# A minibinder against a putative CheW protein

The target is a putative CheW protein from Halanaerobiales.

Target sequence: MQVSTEEKDVNLEARKQFVIFQLGEEEYGVSITNSKEIIKPTKITNVPNTPDYVLGVINLRGQIVPVVDLRKRFNIKGADTDKQRIITVEVKGNLIGLMVDGVNEVVWFEESKIESAPEVDTDIKQEYIAGIGKIDERLIVLIDLEKLLFEDKEIEASI

Starting binder: NSSDDEEEKLVERYVDMAESFRKEALELVKNNASVKEIRKFFRKVRKGLRELSPYIGGYSAFLVLYIPADAQKGNEAFKEYLKEQ

Modelled complex:
Amino acid sequence: MQVSTEEKDVNLEARKQFVIFQLGEEEYGVSITNSKEIIKPTKITNVPNTPDYVLGVINLRGQIVPVVDLRKRFNIKGADTDKQRIITVEVKGNLIGLMVDGVNEVVWFEESKIESAPEVDTDIKQEYIAGIGKIDERLIVLIDLEKLLFEDKEIEASI
Amino acid sequence: NSSDDEEEKLVERYVDMAESFRKEALELVKNNASVKEIRKFFRKVRKGLRELSPYIGGYSAFLVLYIPADAQKGNEAFKEYLKEQ
């Protein structure tokens, strides 16, 4: 019997798409619905007296876009490489660039293969984890961008 | 070439304004500004950035105004302001 997978609140196929990227030795993912584009690093203009994980801003086709270094944001060890990319994301109407060590792929996860936090043992604060996706034998930490980028209500007031 | 010059000028103005506002925010925290003063300050920042460019979102404003959690945690006016939001 087919339980209508379109019924109620179940999305089609019960699958979610993510951009998978590298930070240090680990793989992470963000929802494709937030991801706008993936670009090679461009000139980033430093903004003095910002947190050390804010690399600065770029001008993306007339928009001032802040760039957050996710490795520094999570205090993950690593070195810059020529594989670094900026993933531009839109969250709550804000365009933000995420500097990552590299972009590996874009994948679909069946929701049944996404485990909920806080069942994960990782260096990332549990509140920033949307879940754990499994691809083959790889475990991918899925990030909650809203909690990561807007954990302080101060941002909402500034909007 | 002219388009690049205008884009660089926009970034420069944003950075200068952001630095100025961040210094002001730190002084407000240092001086234990009231909730009313903090609210007025955020309105000033929002207005200034939007007059510079309508494409500047709230996260960009937050990043340049970000006050270290320890300083914000110790300032009662920021706590009260955040509760009212």

All structures and outcomes here are computed predictions, and none comes from a binding measurement.

## The binder's first and third helices

Round 1 tries G58R/F62I, both in helix 3, and scores level with the start, which is retained. Neither design has a reliable placement on the target, so contacts cannot explain the result.

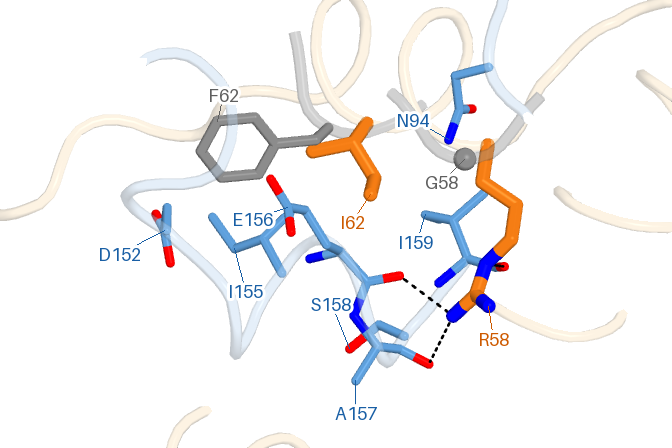
G58R/F62I near target Asn94 and Ile155 to Ile159, with old side chains gray, new ones orange and target residues blue. These views use one predicted model apiece and draw its polar contacts as dashes; the text goes by what most predictions agree on, which may be fewer bonds.

In round 2, E8T has a neutral predicted effect and is set aside. Removing this negative charge from helix 1 leaves the binder's placement unresolved.

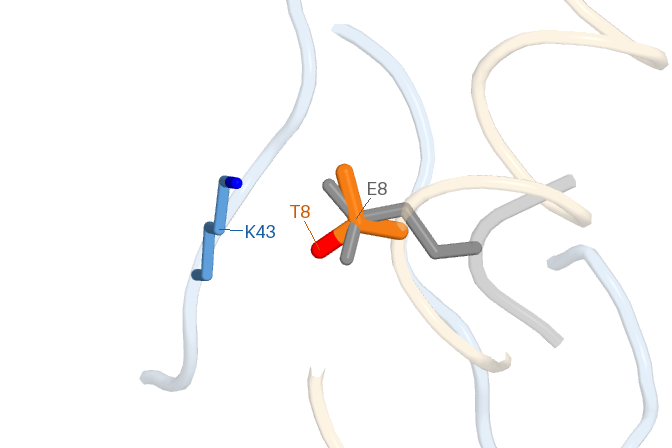
E8T beside target Lys43.

Round 3, E7D/F62W, is predicted to improve binding and becomes the best design so far. A defined interface appears. In helix 1, binder Asp7 hydrogen-bonds to target Asn59 through both backbone and side chain. In helix 3, the broad indole of Trp62 lies against target Pro51, Lys153 and Ile155. Either replacement could provide the anchor.

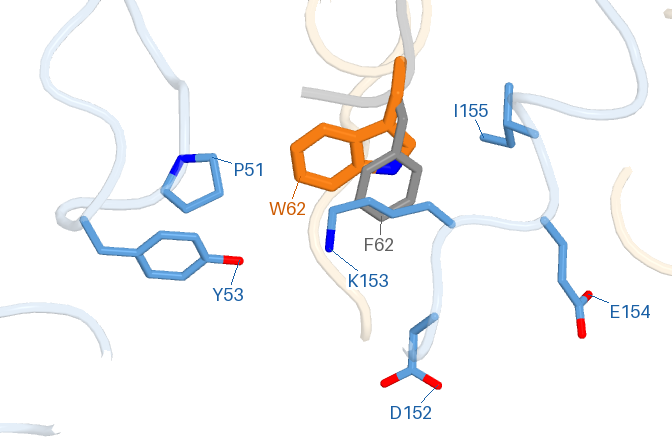
F62W among target Pro51, Lys153 and Ile155.

Round 4 introduces D4E/I67K, which underperforms in silico and is dropped. Binder position 4, in helix 1, stays clear of the target. In helix 3, Lys67 reaches target Asn49 where isoleucine had no stable partner, but binder Ser60 loses its hydrogen bond to the backbone of target Ile64, perhaps the greater cost.

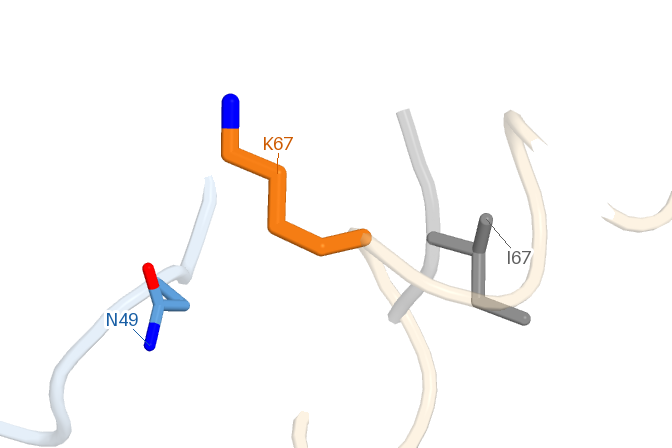
I67K beside target Asn49.

## The target's strands and the Asn49 loop

Y14F/L52M, in round 5, leaves predicted binding about the same and is not kept. With or without its hydroxyl, the ring at position 14 in helix 1 covers target Val57 and Ile64, suggesting that these nonpolar strand residues mainly need the ring. Binder position 52, in helix 2, makes no lasting contact either way.

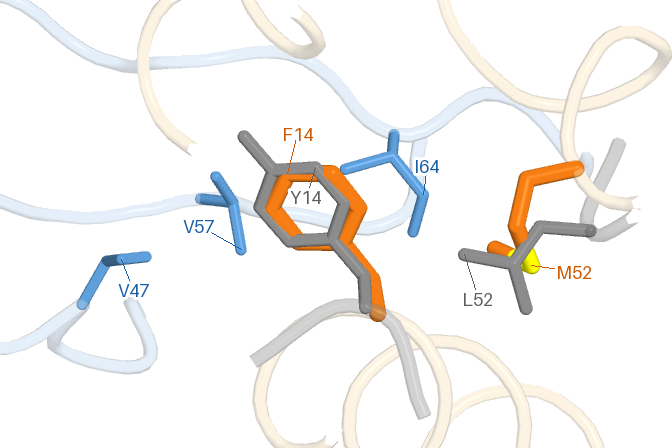
Y14F/L52M with target Val47, Val57 and Ile64.

The predicted effect of G58K in round 6 is negative, so glycine stays. The binder backbone here hydrogen-bonds to target Asn94 in both designs, and the contacts do not explain the decline. Glycine may allow a backbone shape at the start of helix 3 that lysine adopts less easily.

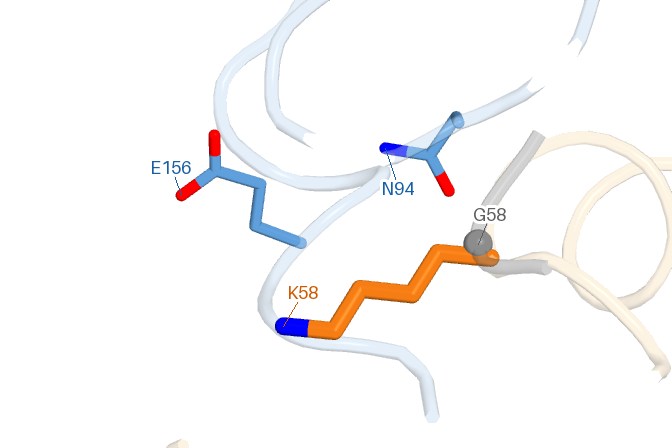
G58K with target Asn94 and Glu156.

Round 7, P68A, scores far above the best design so far and takes its place. Neither residue engages the target, so the effect appears indirect: proline lacks the amide hydrogen a helix uses, and alanine probably lets helix 3 settle. Binder Arg22 now hydrogen-bonds to target Asn49, while binder Ile67 and Tyr66 meet target Asn49 and Ile155, respectively. Binder Trp62 gives up target Pro51.

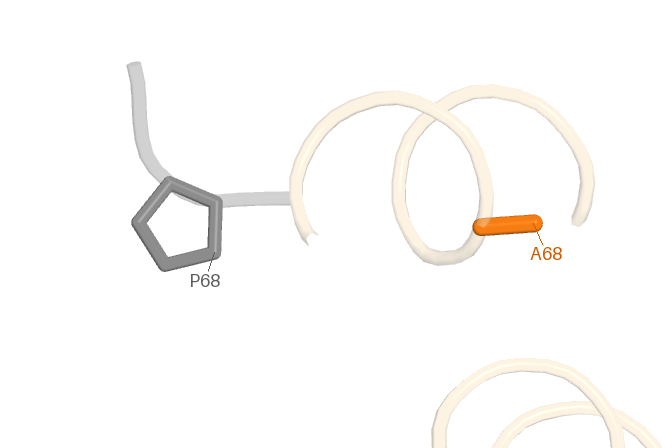
P68A, with the old binder laid onto the new pose and no target residue near enough to draw.

In round 8, S60T/I67K is predicted to destabilize the complex greatly and is discarded. Beforehand, binder Ser60 hydrogen-bonds to the backbone of target Ile64, and binder Ile67 rests on target Asn49 and Thr50. The variant cannot be placed reliably, so neither the added branch nor the added charge can be singled out.

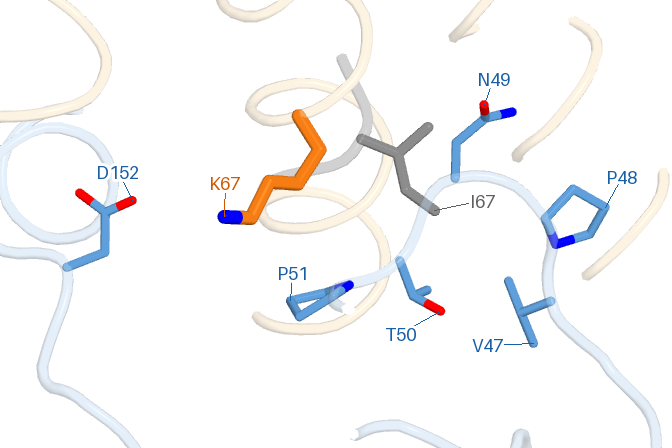
I67K laid onto the earlier design's pose, near target Val47 to Pro51.

Round 9 repeats Y14F/L52M, which outperforms the best design so far in silico and is carried forward. Binder Phe14 keeps target Val57 and Ile64 but not the tyrosine's contact with Val47, and binder Met52 has no stable partner. Binder Trp62 gains target Pro51 and Glu156, while binder Tyr66 leaves target Ile155. Only P68A separates this background from that of round 5, so the pair's value seems to depend on helix 3.

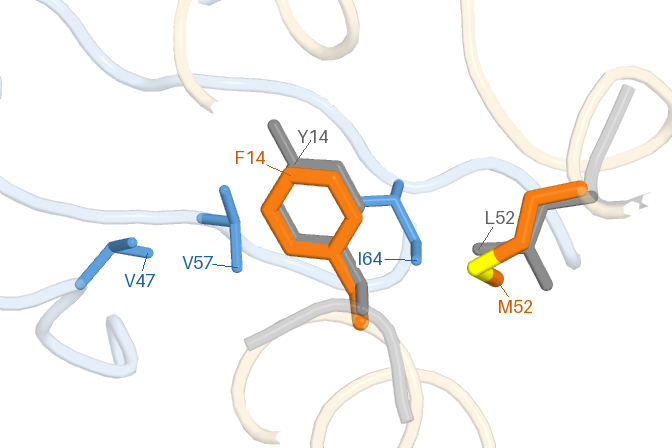
Y14F/L52M shown with target Val47, Val57 and Ile64.

Round 10 combines F14I/A61G/L65K, with a strongly negative predicted effect, and is rejected. Binder Ile14 retains target Ile64 but loses Val57. Binder Leu65 had rested against target Ile159, whereas lysine only grazes it, along with Asn94 and Phe150. Binder position 61 stays out of contact, though glycine may loosen helix 3. The binder shifts, and its Asp7 loses a hydrogen bond to target Asn59. Poorer hydrophobic packing is a plausible cause, but no replacement is isolated.

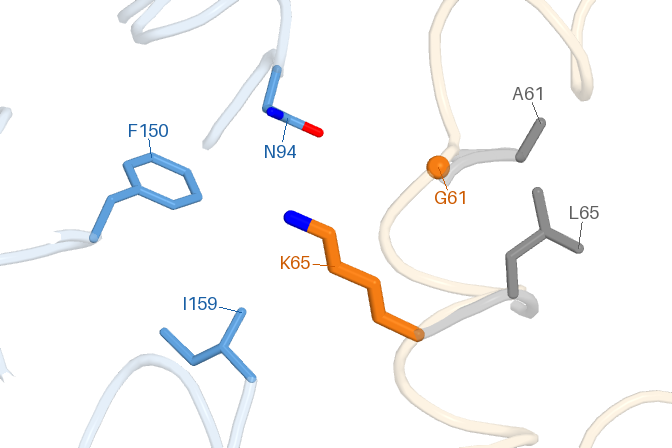
L65K and A61G near target Asn94, Phe150 and Ile159, with the old binder laid onto the new pose.

Round 11, S60T/I67K/Q72F, is predicted to stabilize the complex and becomes the best design so far. Binder Thr60 preserves serine's hydrogen bond to the backbone of target Ile64. Binder Lys67 trades packing against target Asn49 and Thr50 for hydrogen bonds to Asn49 and the Pro48 backbone, a natural role for a flexible donor beside a loop. Binder Phe72, further along helix 3, is as unengaged as the glutamine was. The contrast with round 8 could arise from Q72F, from the Y14F/L52M background, or from both.

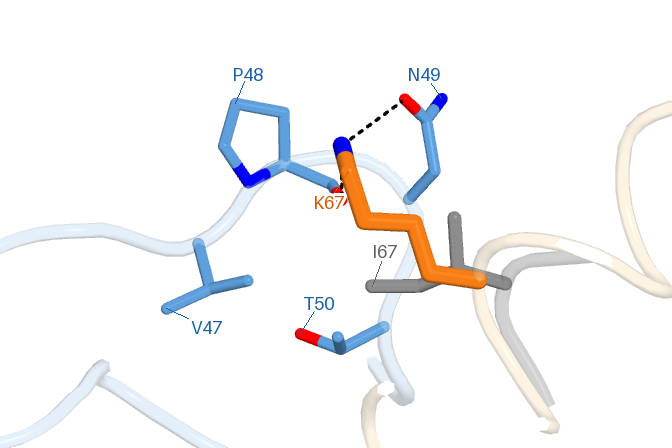
I67K beside target Val47, Pro48, Asn49 and Thr50.

## Around target Asn94, Pro51 and Asn59

In round 12, G57N/A69F makes no clear difference in silico and is not adopted. In the binder loop before helix 3, Gly57 only brushes target Asn94, while asparagine lies against it and hydrogen-bonds to the backbone of target Leu95. However, binder Phe69 loses alanine's contact with target Ile159, and binder Arg46 and Thr60 lose their hydrogen bonds to the target backbone. Gains and losses may cancel.

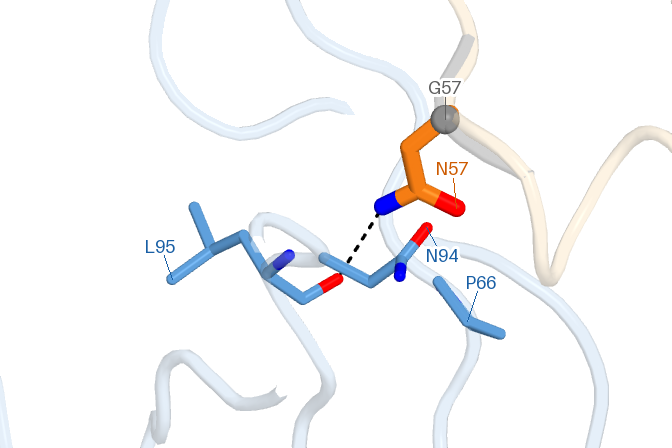
G57N with target Pro66, Asn94 and Leu95.

D7E/K67Y/L82F, in round 13, scores far below the best design so far and is dropped. Binder Glu7, a methylene longer than aspartate, still touches target Asn59 but no longer hydrogen-bonds to it. Binder Tyr67 likewise replaces lysine's hydrogen bonds with packing, along target Asn49 to Pro51, and binder Arg22 loses its bond to Asn49. In helix 4, Phe82 meets target Ser158 more fully than leucine did. The added bulk apparently cannot make up for the lost polar pairing.

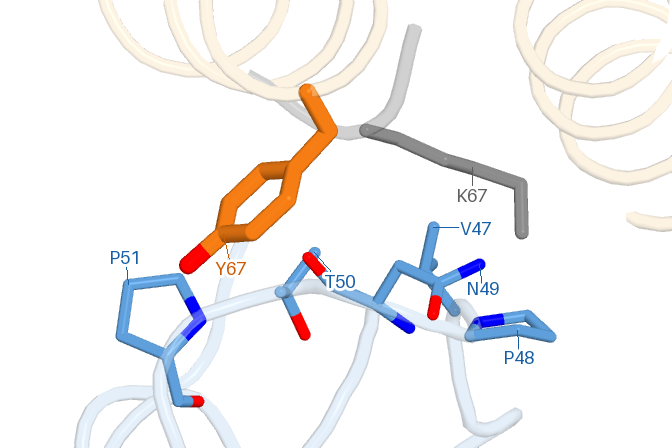
K67Y along target Val47 to Pro51.

Round 14 tries W62F/D70E, which is predicted to impair binding severely and is not kept. Binder Trp62 had spanned target Pro51, Lys153 and Glu156, while binder Asp70 only skimmed target Asn49. The variant has no dependable placement. The smaller ring is the likelier cause, since the unplaced starting design also has Phe62, but D70E may contribute.

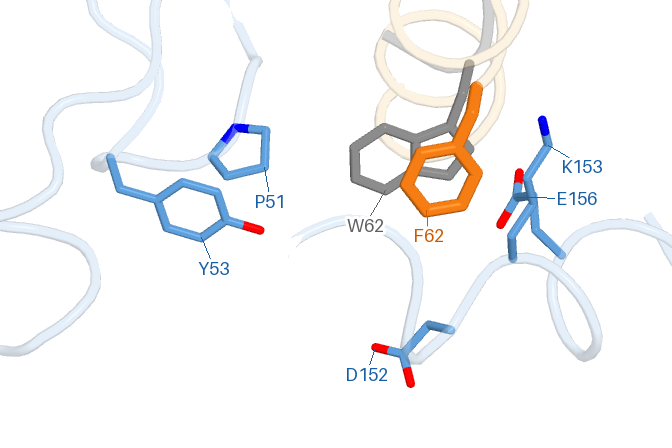
W62F with target Pro51, Tyr53, Lys153 and Glu156.

With V11T/I56V/G57P, round 15 underperforms by a wide margin in silico and is discarded. In helix 1, Thr11 keeps valine's contact with target Thr45 but loses Asn59. In the binder loop, the shorter Val56 no longer reaches target Ile64, and binder Pro57, like glycine, makes only glancing contact. Hydrogen bonds from binder Asp7 and Pro54 to target Asn59 and Gln63, respectively, also disappear. Lost reach and a stiffer loop may both matter.

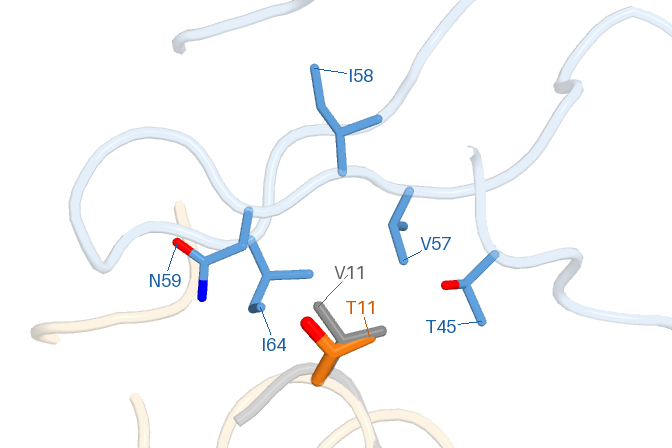
V11T near target Thr45, Val57, Asn59 and Ile64.

## The target's hydrophobic patches and C-terminal tail

Round 16, F14W/Y59W, scores on a par with the best design so far, which stays. Binder Trp14 adds target Val47 to Val57 and Ile64. In helix 3, Tyr59 sits among target Pro66, Asn94, Ile96, Leu149, Phe150 and Lys153. Tryptophan occupies the same site, extends to target Val54 and Val68, and hydrogen-bonds to the Leu149 backbone. Both patches seem to accept larger rings without a net gain.

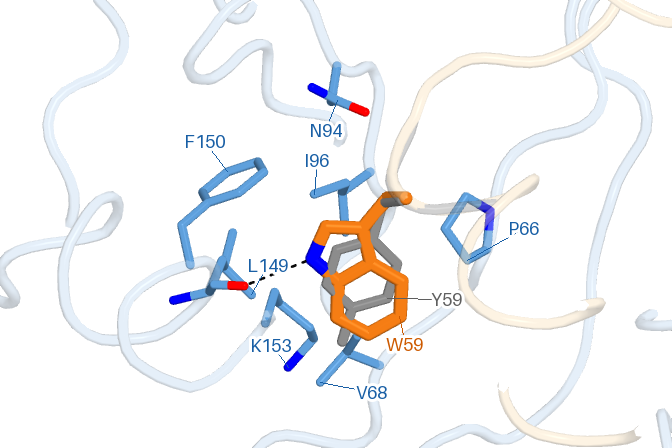
Y59W among target Pro66, Val68, Ile96, Leu149 and Phe150.

In round 17, the predicted effect of R46Y/D70N is neutral, and it is not retained. In helix 2, Tyr46 loses arginine's hydrogen bond to the backbone of target Ile159, and binder Asn70 loses aspartate's faint contact with target Asn49. These interactions appear dispensable.

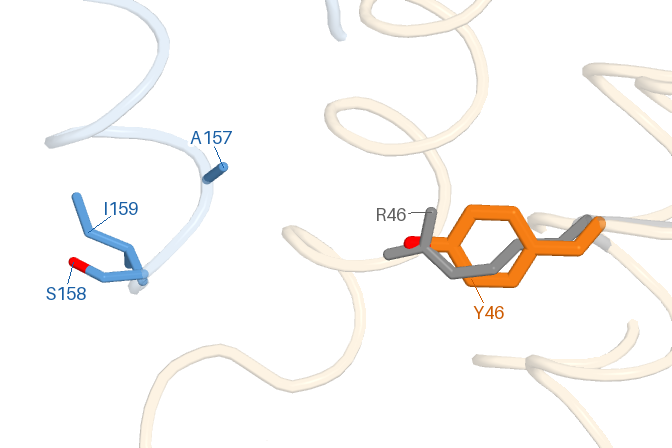
R46Y near target Ala157, Ser158 and Ile159.

## The interface as a whole

The best design overall comes from round 11. It carries E7D/Y14F/L52M/S60T/F62W/I67K/P68A/Q72F and scores far above the start, with a confidently predicted interface.

Final binder: NSSDDEDEKLVERFVDMAESFRKEALELVKNNASVKEIRKFFRKVRKGLREMSPYIGGYTAWLVLYKAADAFKGNEAFKEYLKEQ

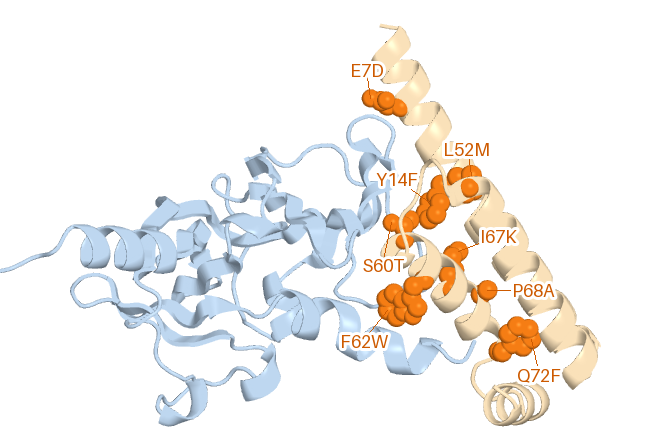
The final complex, with the target pale blue, the binder pale orange and side chains that differ from the start as orange spheres.

The predictions favor aromatic side chains at the heart of the binder's interface: phenylalanine or tryptophan at 14 over target Val57 and Ile64, tyrosine or tryptophan at 59 among target Pro66, Ile96 and Phe150, and tryptophan at 62 against target Pro51 and Lys153. Binder Val11 and Ile56 supply nonpolar packing nearby.

For hydrogen bonds, they favor aspartate at binder position 7 facing target Asn59, a small hydroxyl side chain at 60 facing the target Ile64 backbone, and arginine at 22 facing target Asn49. Binder Lys67 suits that same loop, but is favored only in combination with the other replacements of the final design.

They disfavor proline at binder position 68 and lysine at 58. Combinations that remove the ring at 14, shrink it at 62, lengthen Asp7 or trim and stiffen the loop before helix 3 also fare poorly. Added contact alone is no guarantee of better predicted binding.